Client: My target is the Roadblock/LAMTOR2 domain-containing protein from Methylomagnum ishizawai. The site is a largely nonpolar helical surface, bordered by acidic residues and by arginines. How does a binder cover the greasy part while accommodating both kinds of charge?

The target sequence: MHTQPLSDILSQLNTASSDIAASAIVSEDGLAITLAGTPPLDFDQDEISAFSAALFHLGHRAMERFVGGDFERIMVKSRSGYLLAVPAAQDLILTALAKPEAALEPVFAEMGRAVHRIHAADTA

The starting minibinder, 69 residues long: SEEETKKKVKELEKELEEILKENPSIAELFNEVYEYFKKKYESGEVSPKRYYYLLLALIEIAQFLIKNQ

In silico complex, binder last:
Amino acid sequence: MHTQPLSDILSQLNTASSDIAASAIVSEDGLAITLAGTPPLDFDQDEISAFSAALFHLGHRAMERFVGGDFERIMVKSRSGYLLAVPAAQDLILTALAKPEAALEPVFAEMGRAVHRIHAADTA
Amino acid sequence: SEEETKKKVKELEKELEEILKENPSIAELFNEVYEYFKKKYESGEVSPKRYYYLLLALIEIAQFLIKNQ
């Protein structure tokens, strides 16, 4: 693959946003491609990757069915934080675990910049 | 082991199918995603371990939605 490793893209994302505790690039089939950061809880990387893929597909199909329009992102909020997922490239998902106090607009902006880098790396 | 994982997979499939039978309001969307992952598993594109976690995720999300109805 081409000029910027995916792991460097996640490192850049986590550095640019102090509200992101951990991030991952996963396939739509739930394969963990690369991960960065320190998740708040201890879990198997395959578990978060599968959750991201399942949520992504459910959200995408639900929005197509009930609302229409281009699917943009998943946001799941708890009292302890956020799970955020966005389409990143053909068959790839960018997932982030964010702090409960996160300002989401800047987080989504940095995730958008990371998606552009992922897309460039994937389309060579 | 892979054989133990495949046994757990069959157990989770039965559990998900039962949840969806009992909760028709979510069944159509969940069955579409379930069939998508199942086809990937049957074709070998998705390993038993990955499919196990995909099934577990679907079950946990369904249970969350049912609890919050």

Consultant: It approaches the site with its second and third helices. Every structure and outcome here comes from a computational model, with no assay behind it. Swaps are always in the binder, and I label the target's residues as such.

Client: The first step combines L29→I, Y36→F and K49→R. In helix 2, L29 lies against target R61, A62 and R65, while Y36 touches target H57 and hydrogen-bonds to target D29. In helix 3, K49 forms a salt bridge with target D46. Is binding up, down or flat?

Consultant: Up, by prediction, so this becomes the current lead. I29 trades target R61 for F66, F36 loses the hydrogen bond but contacts target E28 and H57, and R49 bridges both target D44 and D46. Arginine's broad charged group plausibly suits paired acids, though no swap can be credited alone.

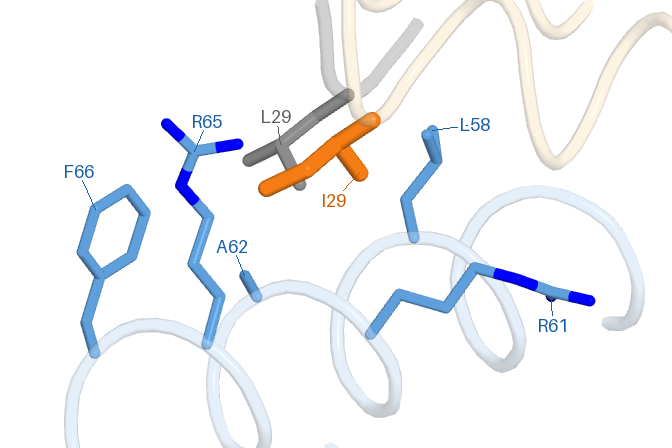
L29→I beside target L58, R61, A62, R65 and F66, with the old side chain gray, the new one orange and target residues blue. In every panel, a dashed line is a polar contact in that particular model; only those that persist from model to model count as bonds in the text.

Client: F30, in helix 2, rests on target L58. Does F30→A help or hurt?

Consultant: Neither, in the model, and the current lead stays. Alanine only grazes target L58, while binder I29 picks up that leucine and lets go of target R65. The neighbor may be compensating for the missing ring.

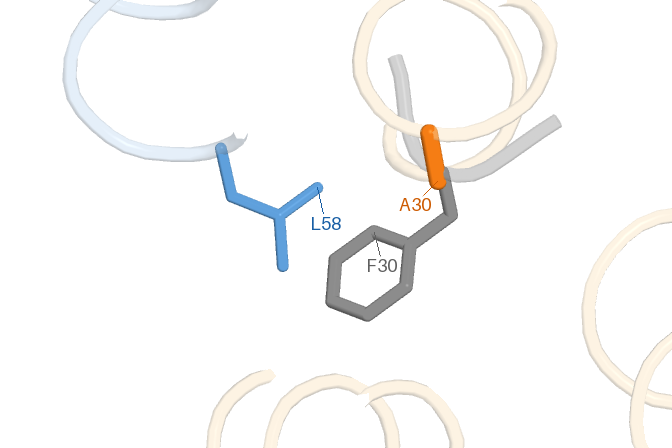
F30→A beside target L58.

Client: V33, also in helix 2, sits against target H57 and L58. Does V33→F outperform the current lead?

Consultant: No, it is predicted to underperform badly. The model cannot place the binder reliably, so there are no new contacts to read. A likely explanation is that a phenyl ring overfills the space valine occupies.

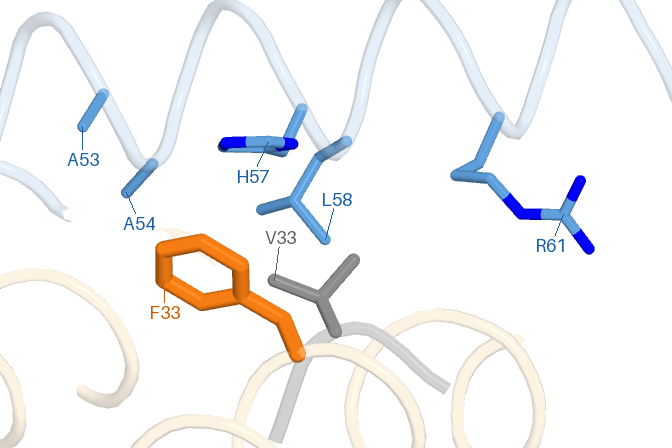
V33→F with target A53, A54, H57, L58 and R61.

Client: The binder's L58, in helix 3, meets the target's L58. Does L58→Y improve binding?

Consultant: No, predicted binding is far worse, and no dependable arrangement of the complex emerges. Tyrosine probably brings too much bulk, along with a hydroxyl that is costly to bury in a nonpolar contact.

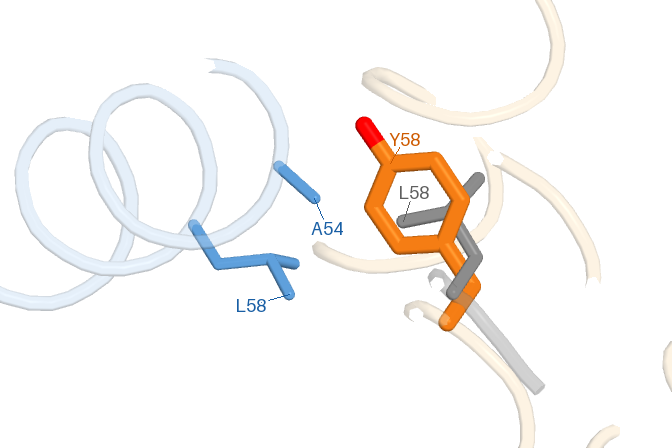
Binder L58→Y with target A54 and L58.

Client: Take E18→K with Y53→L. E18, in helix 1, has no lasting target contact. Y53, in helix 3, lies against target D44, D46 and E47, hydrogen-bonding to the first. What happens to the strength of the complex?

Consultant: It is predicted to rise, and both swaps join the current lead. K18 stays off the interface, and L53 touches only target D46. Binder I29 gains target L58, and binder E60 is no longer close to the like-charged target E47. The smaller residue at 53 may let the helix settle better, but the swaps are not separated.

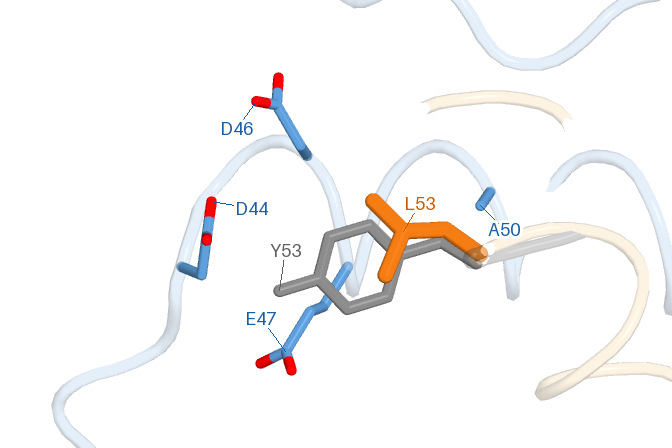
Y53→L with target D44, D46, E47 and A50.

Client: Binder E28, in helix 2, forms a salt bridge with target R65, and E60, in helix 3, brushes target F51. With E28→R and E60→K, is binding up, down or flat?

Consultant: Flat, as computed, so neither is kept. R28 still leans on target R65 despite their like charges, and K60 hardly reaches target E47 and F51. The salt bridge may be worth little, or the swaps may offset each other.

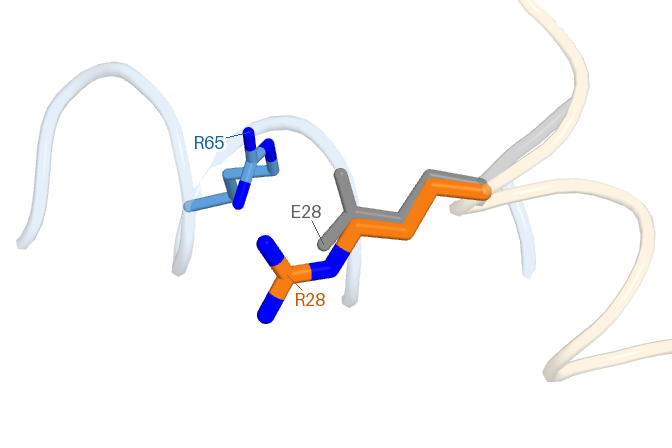
Binder E28→R beside target R65.

Client: Now E28→G, K40→R and L54→V. Binder E28 pairs with target R65. K40, in helix 2, pairs with target E28 and touches target D29. L54, in helix 3, contacts target D29 and A50. Does the set help or hurt?

Consultant: It hurts predicted binding and is dropped. G28 and R40 scarcely reach the old partners, and V54 keeps only target A50. Binder F37 gains target D29, but it and binder I61 both lose target A54. Thinner packing could be responsible, as could glycine's tendency to loosen a helix.

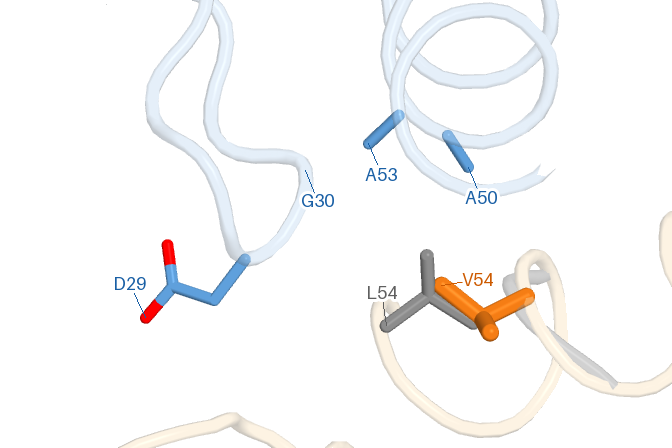
L54→V with target D29, G30, A50 and A53.

Client: E60 makes only that glancing contact with target F51. Does E60→T alone outperform the current lead?

Consultant: Yes, the prediction favors it, and it is carried forward. T60 now sits properly against target F51. Threonine is short, uncharged and carries a methyl group, which probably suits an aromatic neighbor better than a carboxylate does.

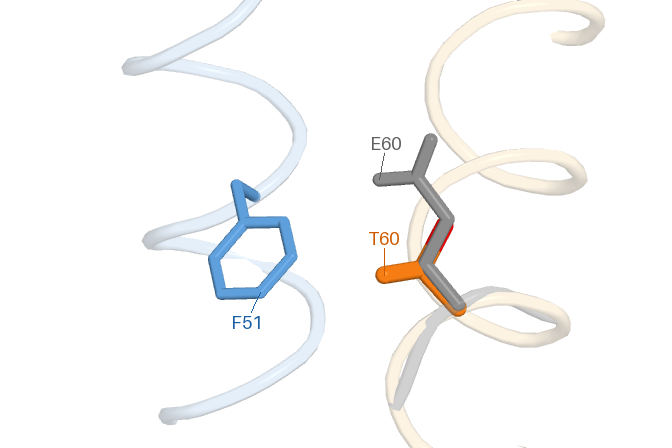
E60→T beside target F51.

Client: K67, near the end of helix 3, has no consistent contact with the target. Does K67→A improve binding?

Consultant: No, it is computed to be roughly neutral and is not kept. Alanine makes no contact either, so the position seems too remote to matter.

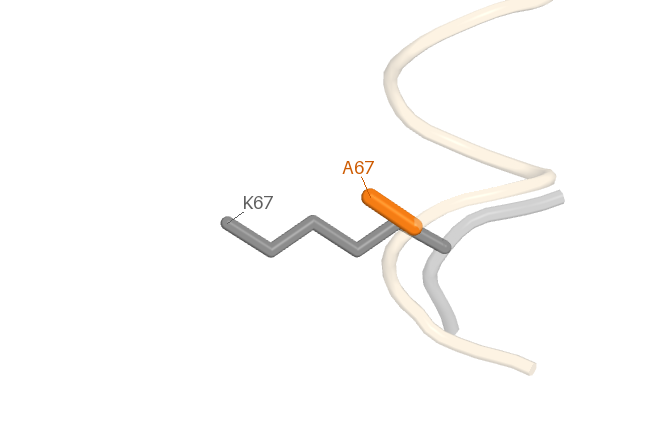
K67→A, with no target residue near enough to draw.

Client: E35 is in helix 2, but has no regular target partner. What does E35→D do to the strength of the complex?

Consultant: Nothing notable is predicted, and E35 stays. Aspartate keeps the charge and likewise finds no partner, so the target presumably sees little difference.

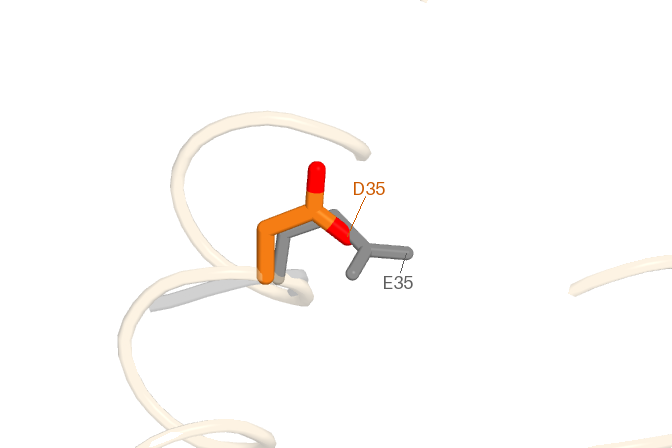
E35→D, with no target residue within drawing range.

Client: Consider E28→L, K38→R and E45→A. Binder E28 has its salt bridge to target R65, K38 in helix 2 has no stable contact, and E45 in the loop skims target D29. Up, down or flat?

Consultant: Flat in the prediction, leaving the current lead unchanged. L28 lies against target R65, R38 remains unengaged, and A45 still skims target D29. This again suggests that position 28 can do without the salt bridge when a side chain still meets the arginine.

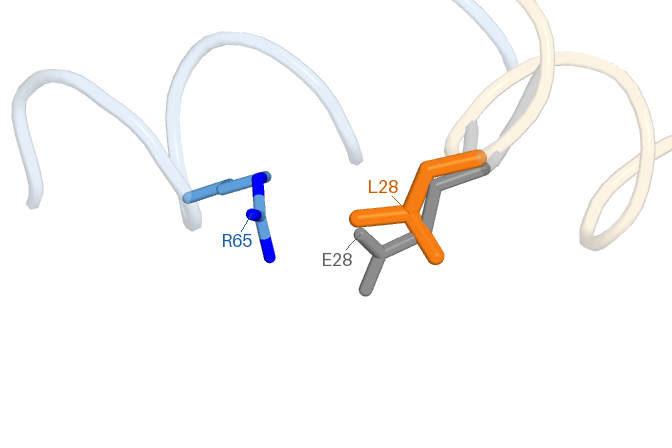
Binder E28→L beside target R65.

Client: This step has I29→L, F36→V and F37→D, all in helix 2. I29 contacts target R61, A62, R65 and F66, F36 contacts target E28 and H57, and F37 contacts target A54 and H57. Helpful or harmful?

Consultant: Very harmful, according to the model, which finds no trustworthy placement. Leucine at 29 is compatible with the starting interface, so I suspect the loss of both rings around target H57, especially with a charge put beside target A54. The individual effects remain unresolved.

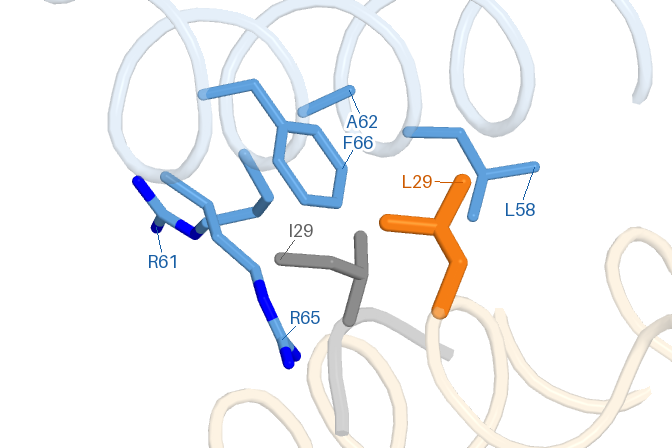
I29→L with target L58, R61, A62, R65 and F66.

Client: In helix 3, L54 touches target D29 and A50, and I61 nestles among target F51, A54, L55 and L58. Does L54→A with I61→K outperform the current lead?

Consultant: No, its predicted binding falls far short, and the binder's position becomes uncertain. Lysine would put a charge into a nonpolar patch, while alanine would remove packing. Either or both could explain the loss.

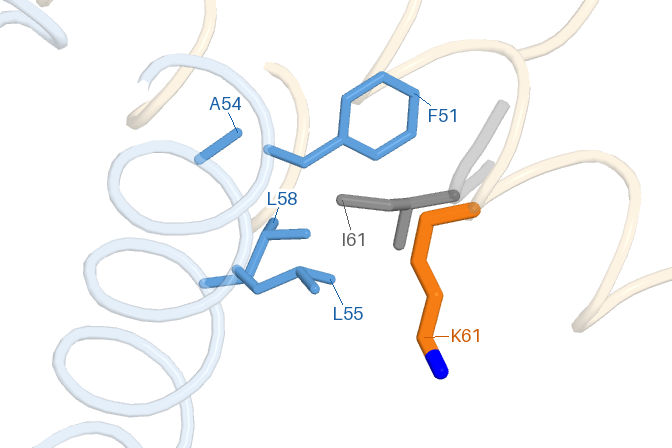
I61→K with target F51, A54, L55 and L58.

Client: What about F37→Y, K40→Q and R50→Y? F37 lies on target A54 and H57, K40 pairs with target E28 and touches target D29, and R50, in helix 3, rests on target G30 and L31. Does binding improve?

Consultant: No, it is predicted to be much worse. Yet Y37 hydrogen-bonds to target H57 and the backbone of target E28, and Y50 hydrogen-bonds to target S49 while touching target D29, G30 and A50. Meanwhile Q40 loses the salt bridge, binder L54 loses target D29, and binder Y37 and I61 no longer meet target A54. New hydrogen bonds must compete with water, and may not repay those losses.

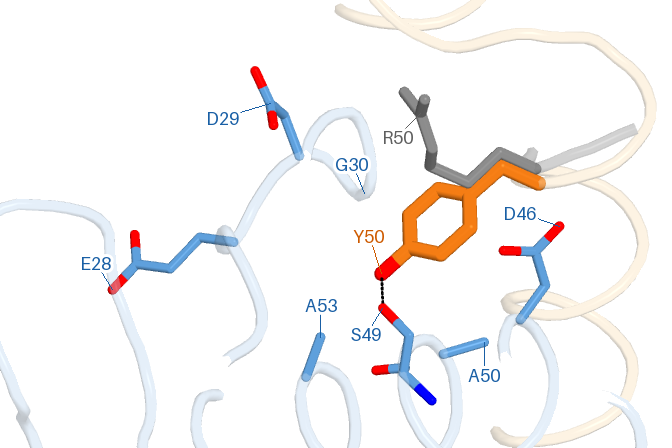
R50→Y with target D29, G30, S49, A50 and nearby residues.

Client: Then there are I29→M, K40→R and I61→Y. I29 spans target R61, A62, R65 and F66, K40 engages target E28 and D29, and I61 covers target F51, A54, L55 and L58. What do these do to the complex?

Consultant: They weaken it in the model and are set aside. M29 keeps only target R61 and A62. R40 forms salt bridges with both acids, and Y61 retains its neighbors while hydrogen-bonding to the backbone of target F51. Lost packing at 29 or crowding at 61 may outweigh the polar gains.

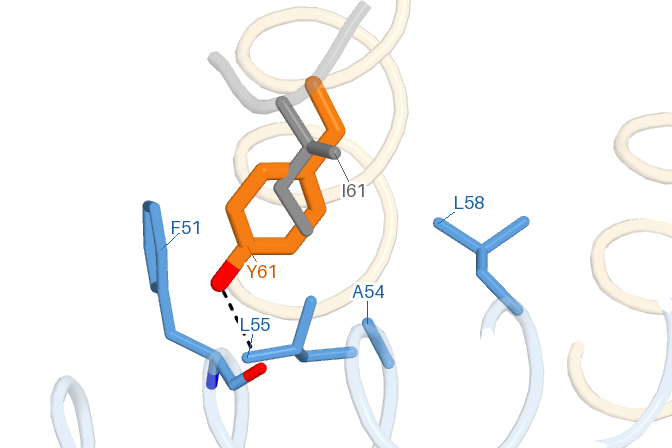
I61→Y with target F51, A54, L55 and L58.

Client: K21 in helix 1 and Y34 in helix 2 both lack persistent target contacts. With K21→E and Y34→M, is binding up, down or flat?

Consultant: Predicted binding is flat, and neither is adopted. The new side chains also stay clear of the target, which probably explains it.

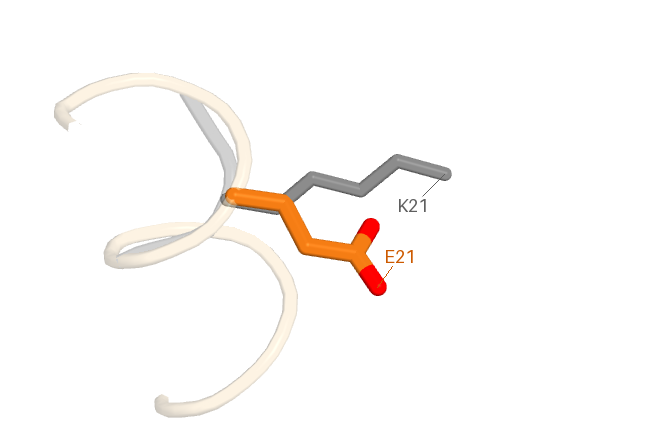
K21→E, with no target residue close enough to show.

Client: L56 is in helix 3, with no sustained target contact. Does L56→T help or hurt?

Consultant: Neither, by prediction, so L56 stays. Threonine does not engage the target either, suggesting that this position faces away from the site.

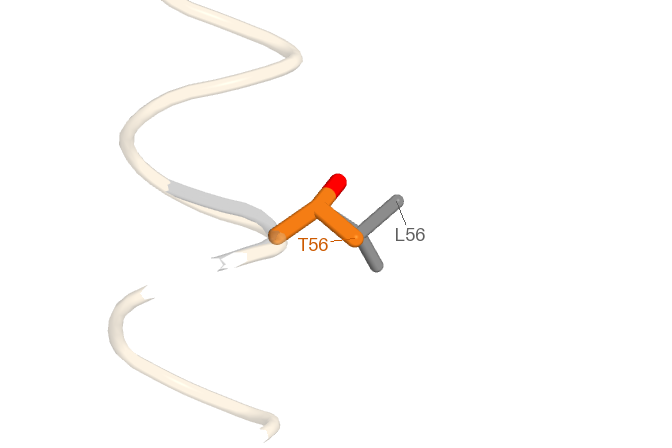
L56→T, with no target residue near enough to appear.

Client: Which design comes out best overall?

Consultant: The one carrying E18→K, L29→I, Y36→F, K49→R, Y53→L and E60→T. Its predicted binding is far better than the starting design's, and its interface is modelled with confidence.

Its sequence: SEEETKKKVKELEKELEKILKENPSIAEIFNEVYEFFKKKYESGEVSPRRYYLLLLALITIAQFLIKNQ

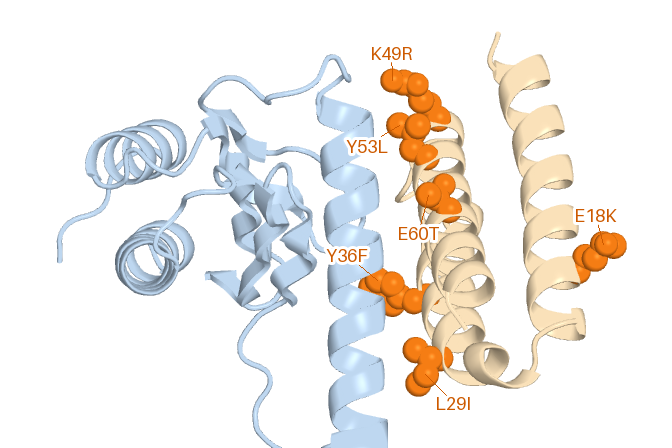
The whole final complex, with the target pale blue, the binder pale orange and side chains that differ from the start as orange spheres.

Client: So what does this target want from a binder?

Consultant: The predictions favor a center of aliphatic side chains: binder V33, L58 and I61 against the target's stretch from F51 to L58, flanked by binder L54 at target A50 and binder I29 at target A62 and F66. They also favor a small, uncharged T60 beside target F51, the only gain traced to a single swap.

Around that center, the favored design has aromatic F36 and F37 at target H57, leucine at 53, K40 facing target E28, and R49 facing target D44 and D46. Those preferences, like the ones at 29, 54 and 61, rest on combined swaps and are less certain. Binder positions 28 and 30 appear tolerant, as do those tried away from the interface.

The predictions argue most directly against large rings at binder 33 and 58. More tentatively, they discourage charges at 37 and 61, shortening 54, and giving up nonpolar packing for extra hydrogen bonds.